# Designing a minibinder for the UPF0235 protein TPL01_18150

The surface this binder covers is one face of a helix, together with the loops and short structured stretches around it, on the UPF0235 protein TPL01_18150 from Sulfuriferula. The 87-residue minibinder meets it mainly through its third and fourth helices.

Target sequence: MALTWFKTSGDSVQLFLHIQPGAKTTEIAGVHGDALKIRIAAAATEGKANAVLRTFIARTLGVSVRCVQIRSGEKGRRKILEIASLDDAAIQKLEQMGSGHGESA

Starting binder: SEEDLSELKQIFIEIFEGVETREEMAEKAEKLGKILAKYSEKVRKFFKFAMDIFLALLSGDPPKKLTEADVAAIFEIAIEELEKEEQ

This is the structural model for those sequences.
């Protein structure tokens, strides 16, 4: 099976992310290896980048931020997020997140 | 109290829902900041943290205005981070 930046686990999905804090804009930068690269327009201090990341993912997927939890890498740039109770529509949005920016550096 | 937090959350939603630009955000933040100046340092720290998140989201791609869900999410995240500081 080819590597993907997300995988399902029961009723939840785990996202494998690479975070670039301190950017000018919060945006998806594309799939990079086994992770989705996301630029975050916030400093990597005191949970600000994590807060922006959770909110951005929830907004993009149309789910509650309470459904978006950081399971690994809270202080690092490589993070695993777990998103609970995704439906098919949210999974489609998730797949779209990886397709539009795959060539970004 | 929980009732005070619920009321504050609703005020946040009413003030910031529909904000589209950083300038509009700054104007509303200034007005709310004057109201919150009477409250504790904990409340002021919460407000500053939440405003930083709002600004970061307004710089996103694609840009779009803040929804009720966006404001509610930011409020809840800011509460979570404030609670971590108390430990």
């Amino acid at each position: 099976m080819a590597l993907t930046w997300f995988k399902t686990s029961g009723d939840s999905v785990q996202l494998f992310l690479h975070i670039q804090p301190g950017a000018k804009t919060t945006e998806i930068a594309g799939v990079h290896g086994d992770a989705l690269k996301i630029r975050i327009a916030a400093a990597a201090t005191e949970g600000k980048a994590n807060a922006v990341l959770r909110t951005f993912i929830a907004r993009t997927l149309g789910v509650s931020v309470r459904c978006v939890q950081i399971r690994s890498g809270e202080k690092g740039r490589r993070k695993i997020l777990e998103i609970a109770s995704l439906d098919d529509a949210a999974i489609q949005k998730l797949e779209q997140m990886g397709s539009g920016h795959g060539e970004s550096a | 109290s929980e009732e005070d937090l619920s009321e504050l959350k609703q005020i946040f939603i009413e003030i910031f829902e529909g904000v589209e630009t950083r300038e509009e955000m700054a104007e509303k933040a200034e007005k709310l900041g004057k109201i919150l100046a009477k409250y504790s340092e904990k409340v002021r720290k919460f407000f500053k943290f939440a405003m930083d998140i709002f600004l970061a989201l307004l710089s996103g791609d694609p840009p779009k205005k803040l929804t009720e869900a966006d404001v509610a999410a930011i409020f809840e995240i800011a509460i979570e981070e404030l609670e971590k500081e108390e430990q």

All structures and effects on binding here are computed, so treat them as plausible guesses rather than measurements. Each variant adds binder mutations to the running best, which is initially the starting binder.

## 1. E17->A, D70->E, I77->V

Do these three mutations give the target a stronger partner than the starting binder?

Prediction: Yes, a stronger partner, which becomes the running best.

In helix 4, E70 keeps the salt bridge to target R59. The smaller V77 still touches target A51 and V65 but lets go of R54 and T55, while binder E81 gains contact with target A51 and a salt bridge to R54. Binder A17 sits in a loop without steady target contact. No single mutation can take the credit.

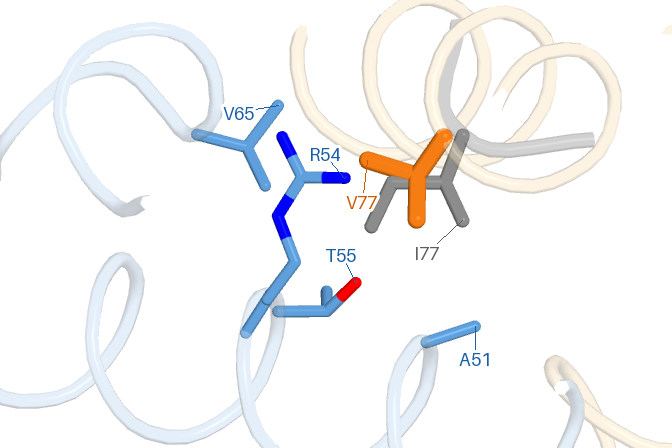
I77->V beside target A51, R54, T55 and V65, with the old side chain gray, the new one orange and target residues blue. Throughout, dashed lines are the polar contacts of just the one model drawn; a bond that most other predictions lack is treated as absent in the text.

## 2. A56->R

Compared with the running best, does the A56->R version have improved binding?

Prediction: No, binding declines sharply.

Binder A56, in helix 3, nestles against target A41, A42 and V52 and hydrogen-bonds through its backbone to target T26. With arginine, the binder cannot be placed reliably. A long, charged side chain probably does not fit this snug, nonpolar spot.

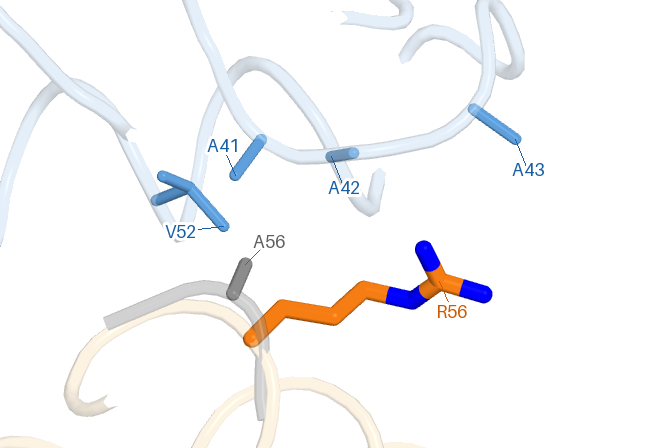
A56->R with target A41, A42, A43 and V52.

## 3. L66->F

What would you expect if L66->F were applied to the binder?

Prediction: Expect stronger binding, probably. The mutation is carried forward.

Leucine at this loop position makes no lasting target contact, whereas phenylalanine lies against target R59. Aromatic rings pair well with arginine's flat, positive group, which may explain the gain.

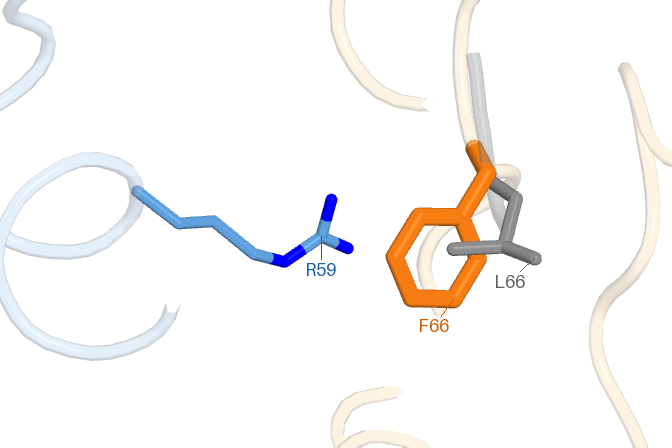
L66->F with target R59.

## 4. E85->Q

What happens to affinity when E85->Q is introduced?

Prediction: Affinity holds roughly steady, and the running best keeps E85.

This helix 4 glutamate hydrogen-bonds to the backbone of target G47, while glutamine only brushes target E46 and G47. That bond seems to contribute little.

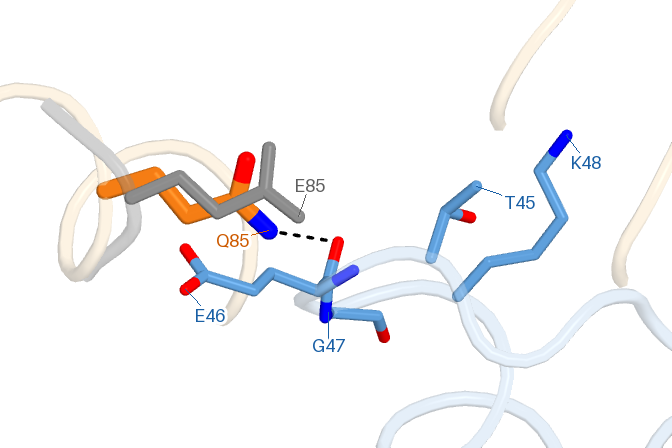
E85->Q with target T45, E46, G47 and K48.

## 5. D52->W, E80->Q, K84->H

True or false: together, these mutations change binding very little?

Prediction: False; binding deteriorates greatly.

Binder D52 in helix 3, and E80 and K84 in helix 4, form salt bridges with target K48, R54 and E74, respectively. The variant yields no trustworthy bound structure. Removing these charge pairs is a plausible cause, though tryptophan's bulk may also matter.

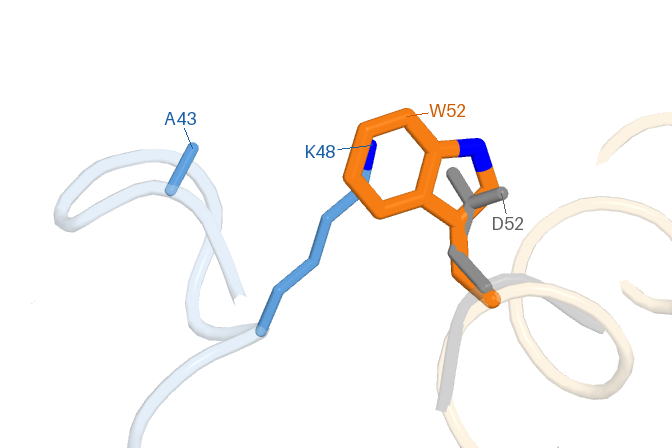
D52->W with target A43 and K48.

## 6. S59->W, F66->W, I74->A

For binding, is this variant an upgrade or a downgrade?

Prediction: A downgrade.

In helix 3, binder S59 hydrogen-bonds to the backbone of target T26, but tryptophan merely grazes target K24 and T25. Binder W66 still leans on target R59, and position 74 stays in faint contact with target T55. The lost hydrogen bond may contribute, but the effects cannot be separated.

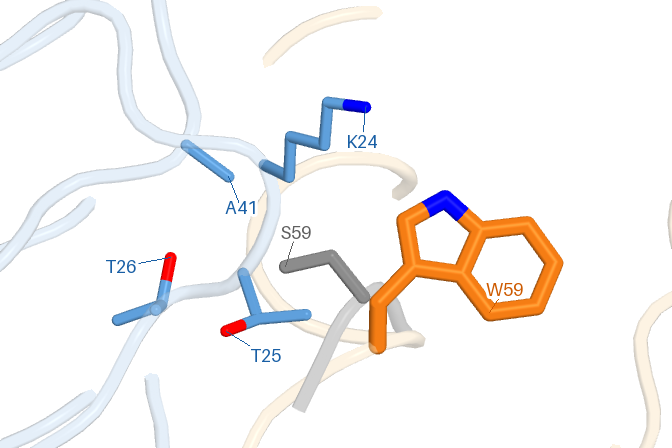
S59->W with target K24, T25, T26 and A41.

## 7. A56->F, L57->N, A73->M

Does this combination give the target a stronger partner than the running best?

Prediction: No, a much weaker one.

Binder A56 rests on target A41 and V52, binder L57 on target T55 and F56, and binder A73 on target V65. No dependable complex emerges after mutation. Crowding at position 56 and a polar group at 57 are both reasonable suspects.

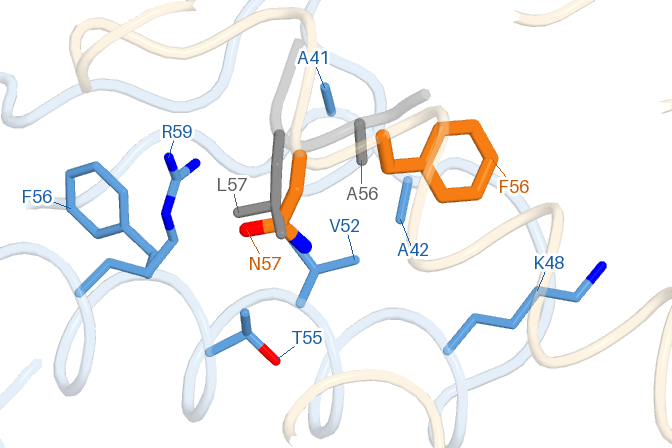
A56->F and L57->N with target A41, A42, K48, V52, T55, F56 and R59.

## 8. Q10->R

Does the Q10->R version bind better than the running best?

Prediction: Yes, binding improves, and R10 is kept.

Neither side chain at this helix 1 position touches the target consistently, so the contacts do not explain the gain.

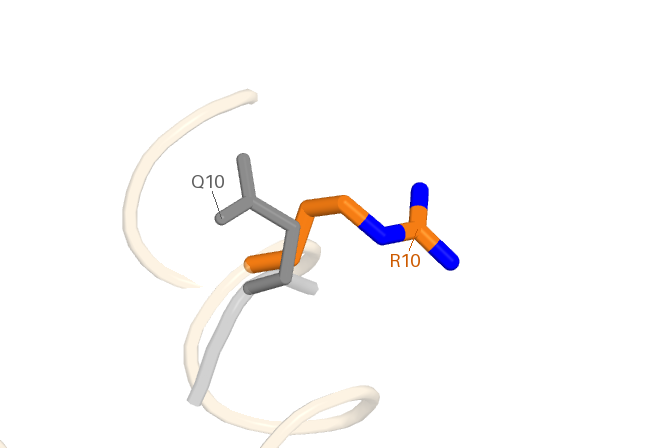
Q10->R, with no target residue near enough to draw.

## 9. E81->P

What would you expect from putting E81->P into the binder?

Prediction: Expect weaker binding, likely.

Binder E81 touches target N50 and A51 and forms a salt bridge with R54. Proline keeps none of this, and binder K84 also loses its bridge to target E74. Lacking a backbone amide hydrogen, proline may additionally distort helix 4.

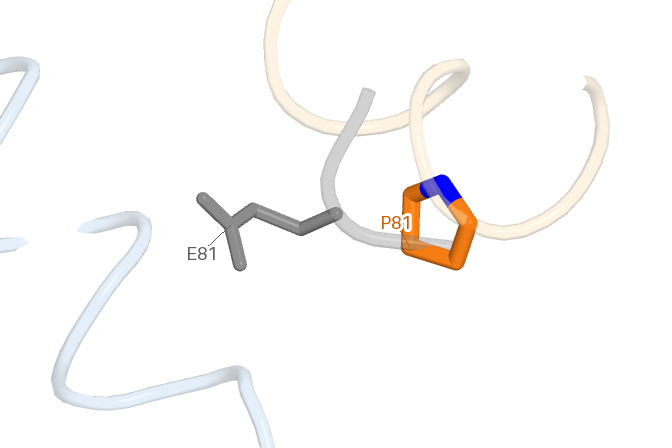
E81->P, with the old binder laid onto the new pose and no target residue near enough to draw.

## 10. A56->E

What happens to affinity when the binder takes on A56->E?

Prediction: Affinity falls steeply.

Glutamate still contacts target A41 and V52 and reaches A42, but the backbone hydrogen bond to target T26 disappears. Since arginine also fares badly here, the site probably wants a small, uncharged residue.

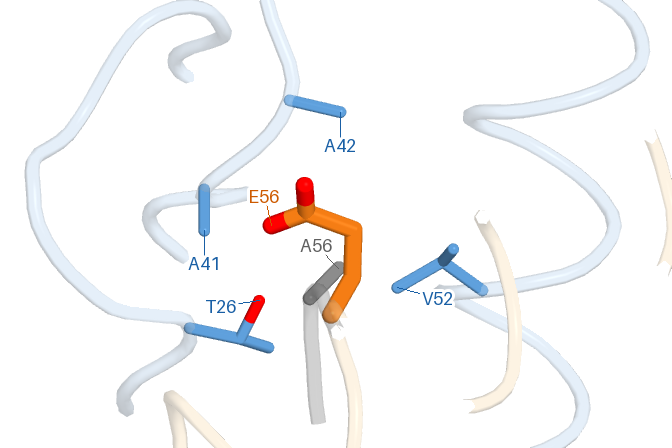
A56->E with target T26, A41, A42 and V52.

## 11. S59->L, E70->T, E80->Q

True or false: this trio leaves binding close to that of the running best?

Prediction: False; binding deteriorates.

Binder T70 hardly reaches target R59, and binder Q80 offers target R54 a hydrogen bond in place of a salt bridge. Binder position 59 shifts its contact from target T25 to A41. Weaker pairing with the arginines could be responsible, although no mutation is tested alone.

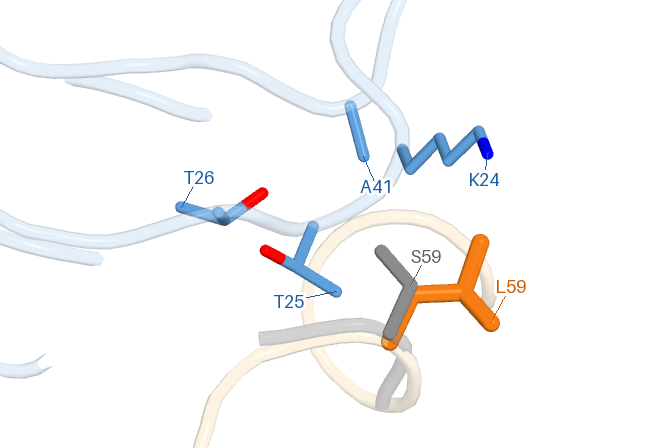
S59->L with target K24, T25, T26 and A41.

## 12. L57->I, E81->D, E85->Q

Is this set of mutations an upgrade or a downgrade for binding?

Prediction: A downgrade.

Binder I57 retains target T55 and F56 and adds R59. The shorter D81 loses the salt bridge to target R54, and Q85 loses the hydrogen bond to target G47. Because E85->Q alone changes little and proline at 81 also hurts, E81->D is the likeliest cause, though I57 may contribute.

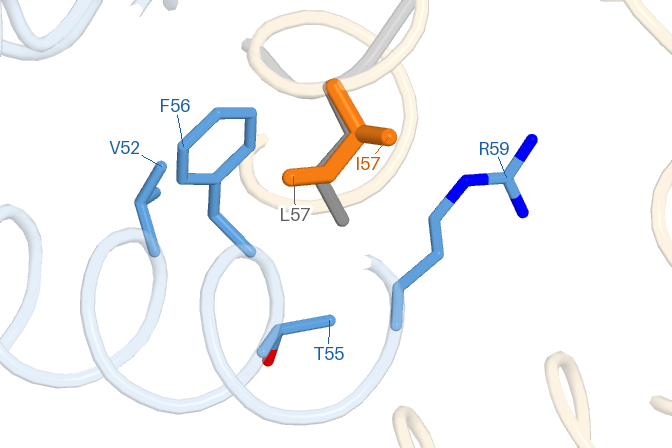
L57->I with target V52, T55, F56 and R59.

## 13. V77->Q

Does V77->Q make the binder a stronger partner for the target?

Prediction: No, a far weaker one.

Glutamine touches target A51, R54 and V65, just as valine now does. Further along helix 4, E81 loses contact with target N50, and E85 loses its bond to target G47. Burying a longer, polar side chain in this largely nonpolar patch is presumably costly.

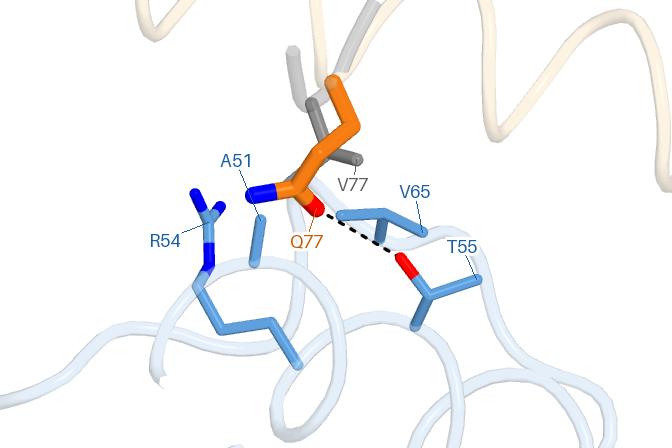
V77->Q with target A51, R54, T55 and V65.

## 14. F54->L, A73->E

Compared with the running best, does this pair improve binding?

Prediction: Yes, binding improves, and both mutations are carried forward.

In helix 4, E73 keeps alanine's contact with target V65 and adds a hydrogen bond to target S64. Binder L57 also gains target V52, and binder I74 gains target T55. The new bond is an appealing explanation, but L54 in helix 3, though without steady target contact, might help by adjusting the binder's own packing.

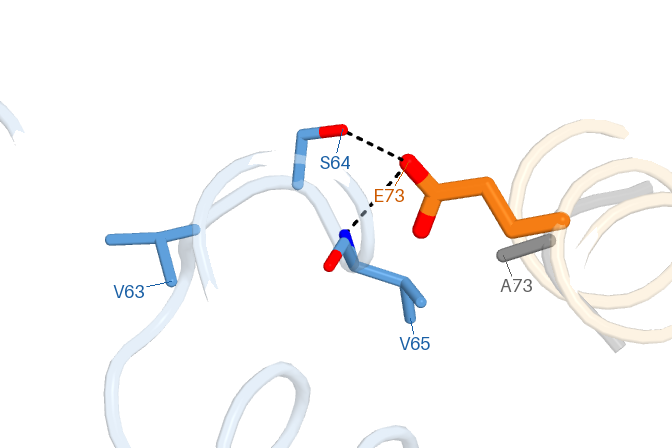
A73->E with target V63, S64 and V65.

## 15. A78->W

What would you expect if A78->W were applied to the running best?

Prediction: Expect much weaker binding, likely.

Binder A78, in helix 4, has no regular target contact, and tryptophan only skims target A51 and T55. Binder V77 and K84 lose packing against target R54 and E74, respectively. The large ring may disturb how the helix sits, outweighing a new salt bridge from binder E76 to target R66.

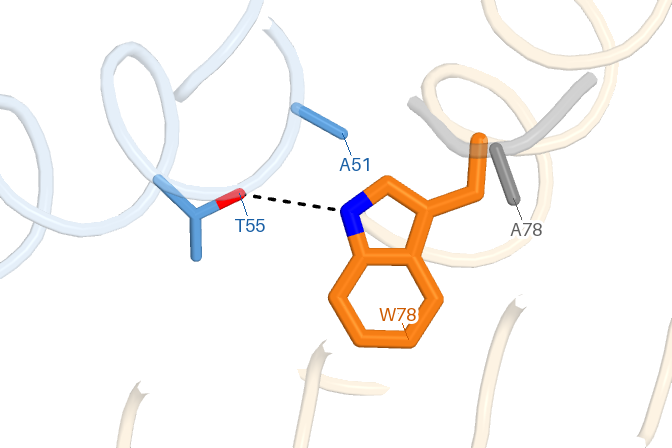
A78->W with target A51 and T55.

## 16. F49->Y, G60->A, K84->I

What happens to affinity when these mutations are introduced together?

Prediction: Affinity falls.

In helix 3, F49 rests on target G47 and K48, and tyrosine adds hydrogen bonds to their backbones. Binder loop position 60 stays in marginal contact. However, I84 gives up the salt bridge to target E74, and binder I74, V77 and E81 each lose some packing. The losses along helix 4 may outweigh the new bonds.

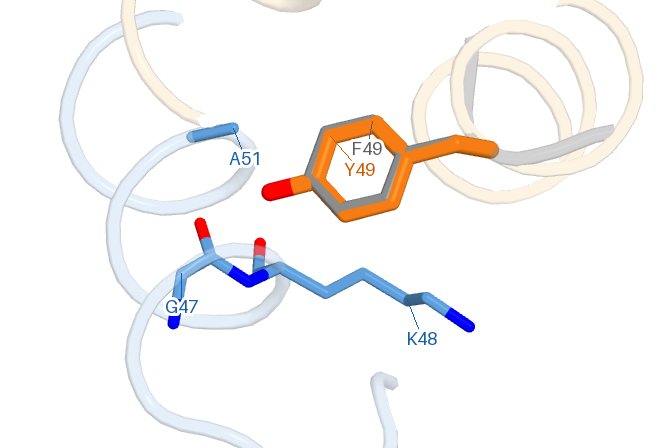
F49->Y with target G47, K48 and A51.

## 17. E70->N, E73->Q, E85->T

True or false: compared with the running best, these mutations change binding very little?

Prediction: True. The running best stays as it is.

Binder N70 replaces the salt bridge to target R59 with a hydrogen bond. Binder Q73 bonds to the backbone of target V65 instead of to S64, and T85 scarcely meets target G47. Neutral polar contacts appear able to stand in for charged ones at 70 and 73.

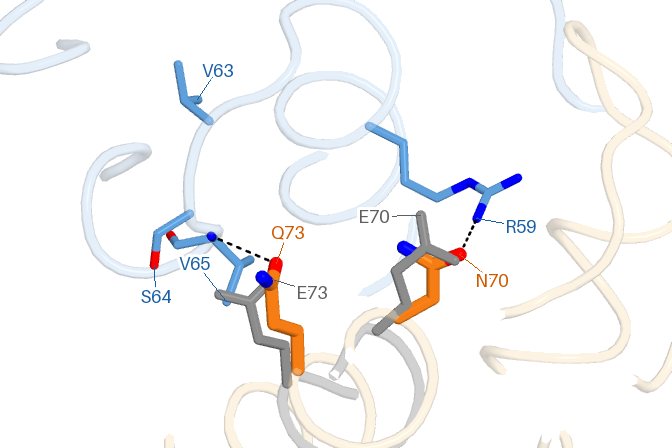
E73->Q and E70->N with target R59, V63, S64 and V65.

## What this target wants

The best design overall is variant 14, carrying Q10->R, E17->A, F54->L, L66->F, D70->E, A73->E and I77->V. It is predicted to bind far better than the starting binder, with a confidently modelled interface.

Final binder: SEEDLSELKRIFIEIFAGVETREEMAEKAEKLGKILAKYSEKVRKFFKFAMDILLALLSGDPPKKFTEAEVAEIFEVAIEELEKEEQ

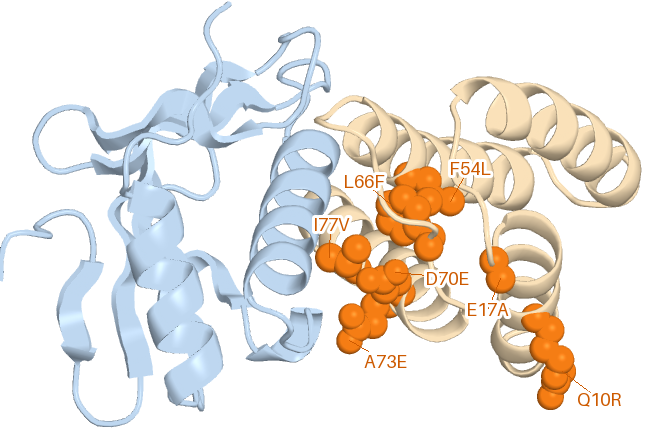
The final complex, with the target pale blue, the binder pale orange and side chains that differ from the start as orange spheres.

The predictions favor a compact, nonpolar center, with binder I53, A56, L57 and V77 covering the surface around target A51, V52 and T55. Position 56 does best as alanine, and 77 suits a modest hydrophobic side chain. On either side, binder F49 lies on target G47 and K48, and binder F66 on target R59.

Around that center, they favor complementary polar groups: binder D52 for target K48, binder E80 and E81 for target R54, and binder K84 for target E74, although most of these are changed only in combination. Binder positions 70 and 73 seem to accept either glutamate or a hydrogen-bonding amide, and 85 is tolerant.

The predictions argue against large or charged residues at binder position 56, glutamine at 77, bulk at 78 and proline or a shortened side chain at 81, and against removing several salt bridges at once.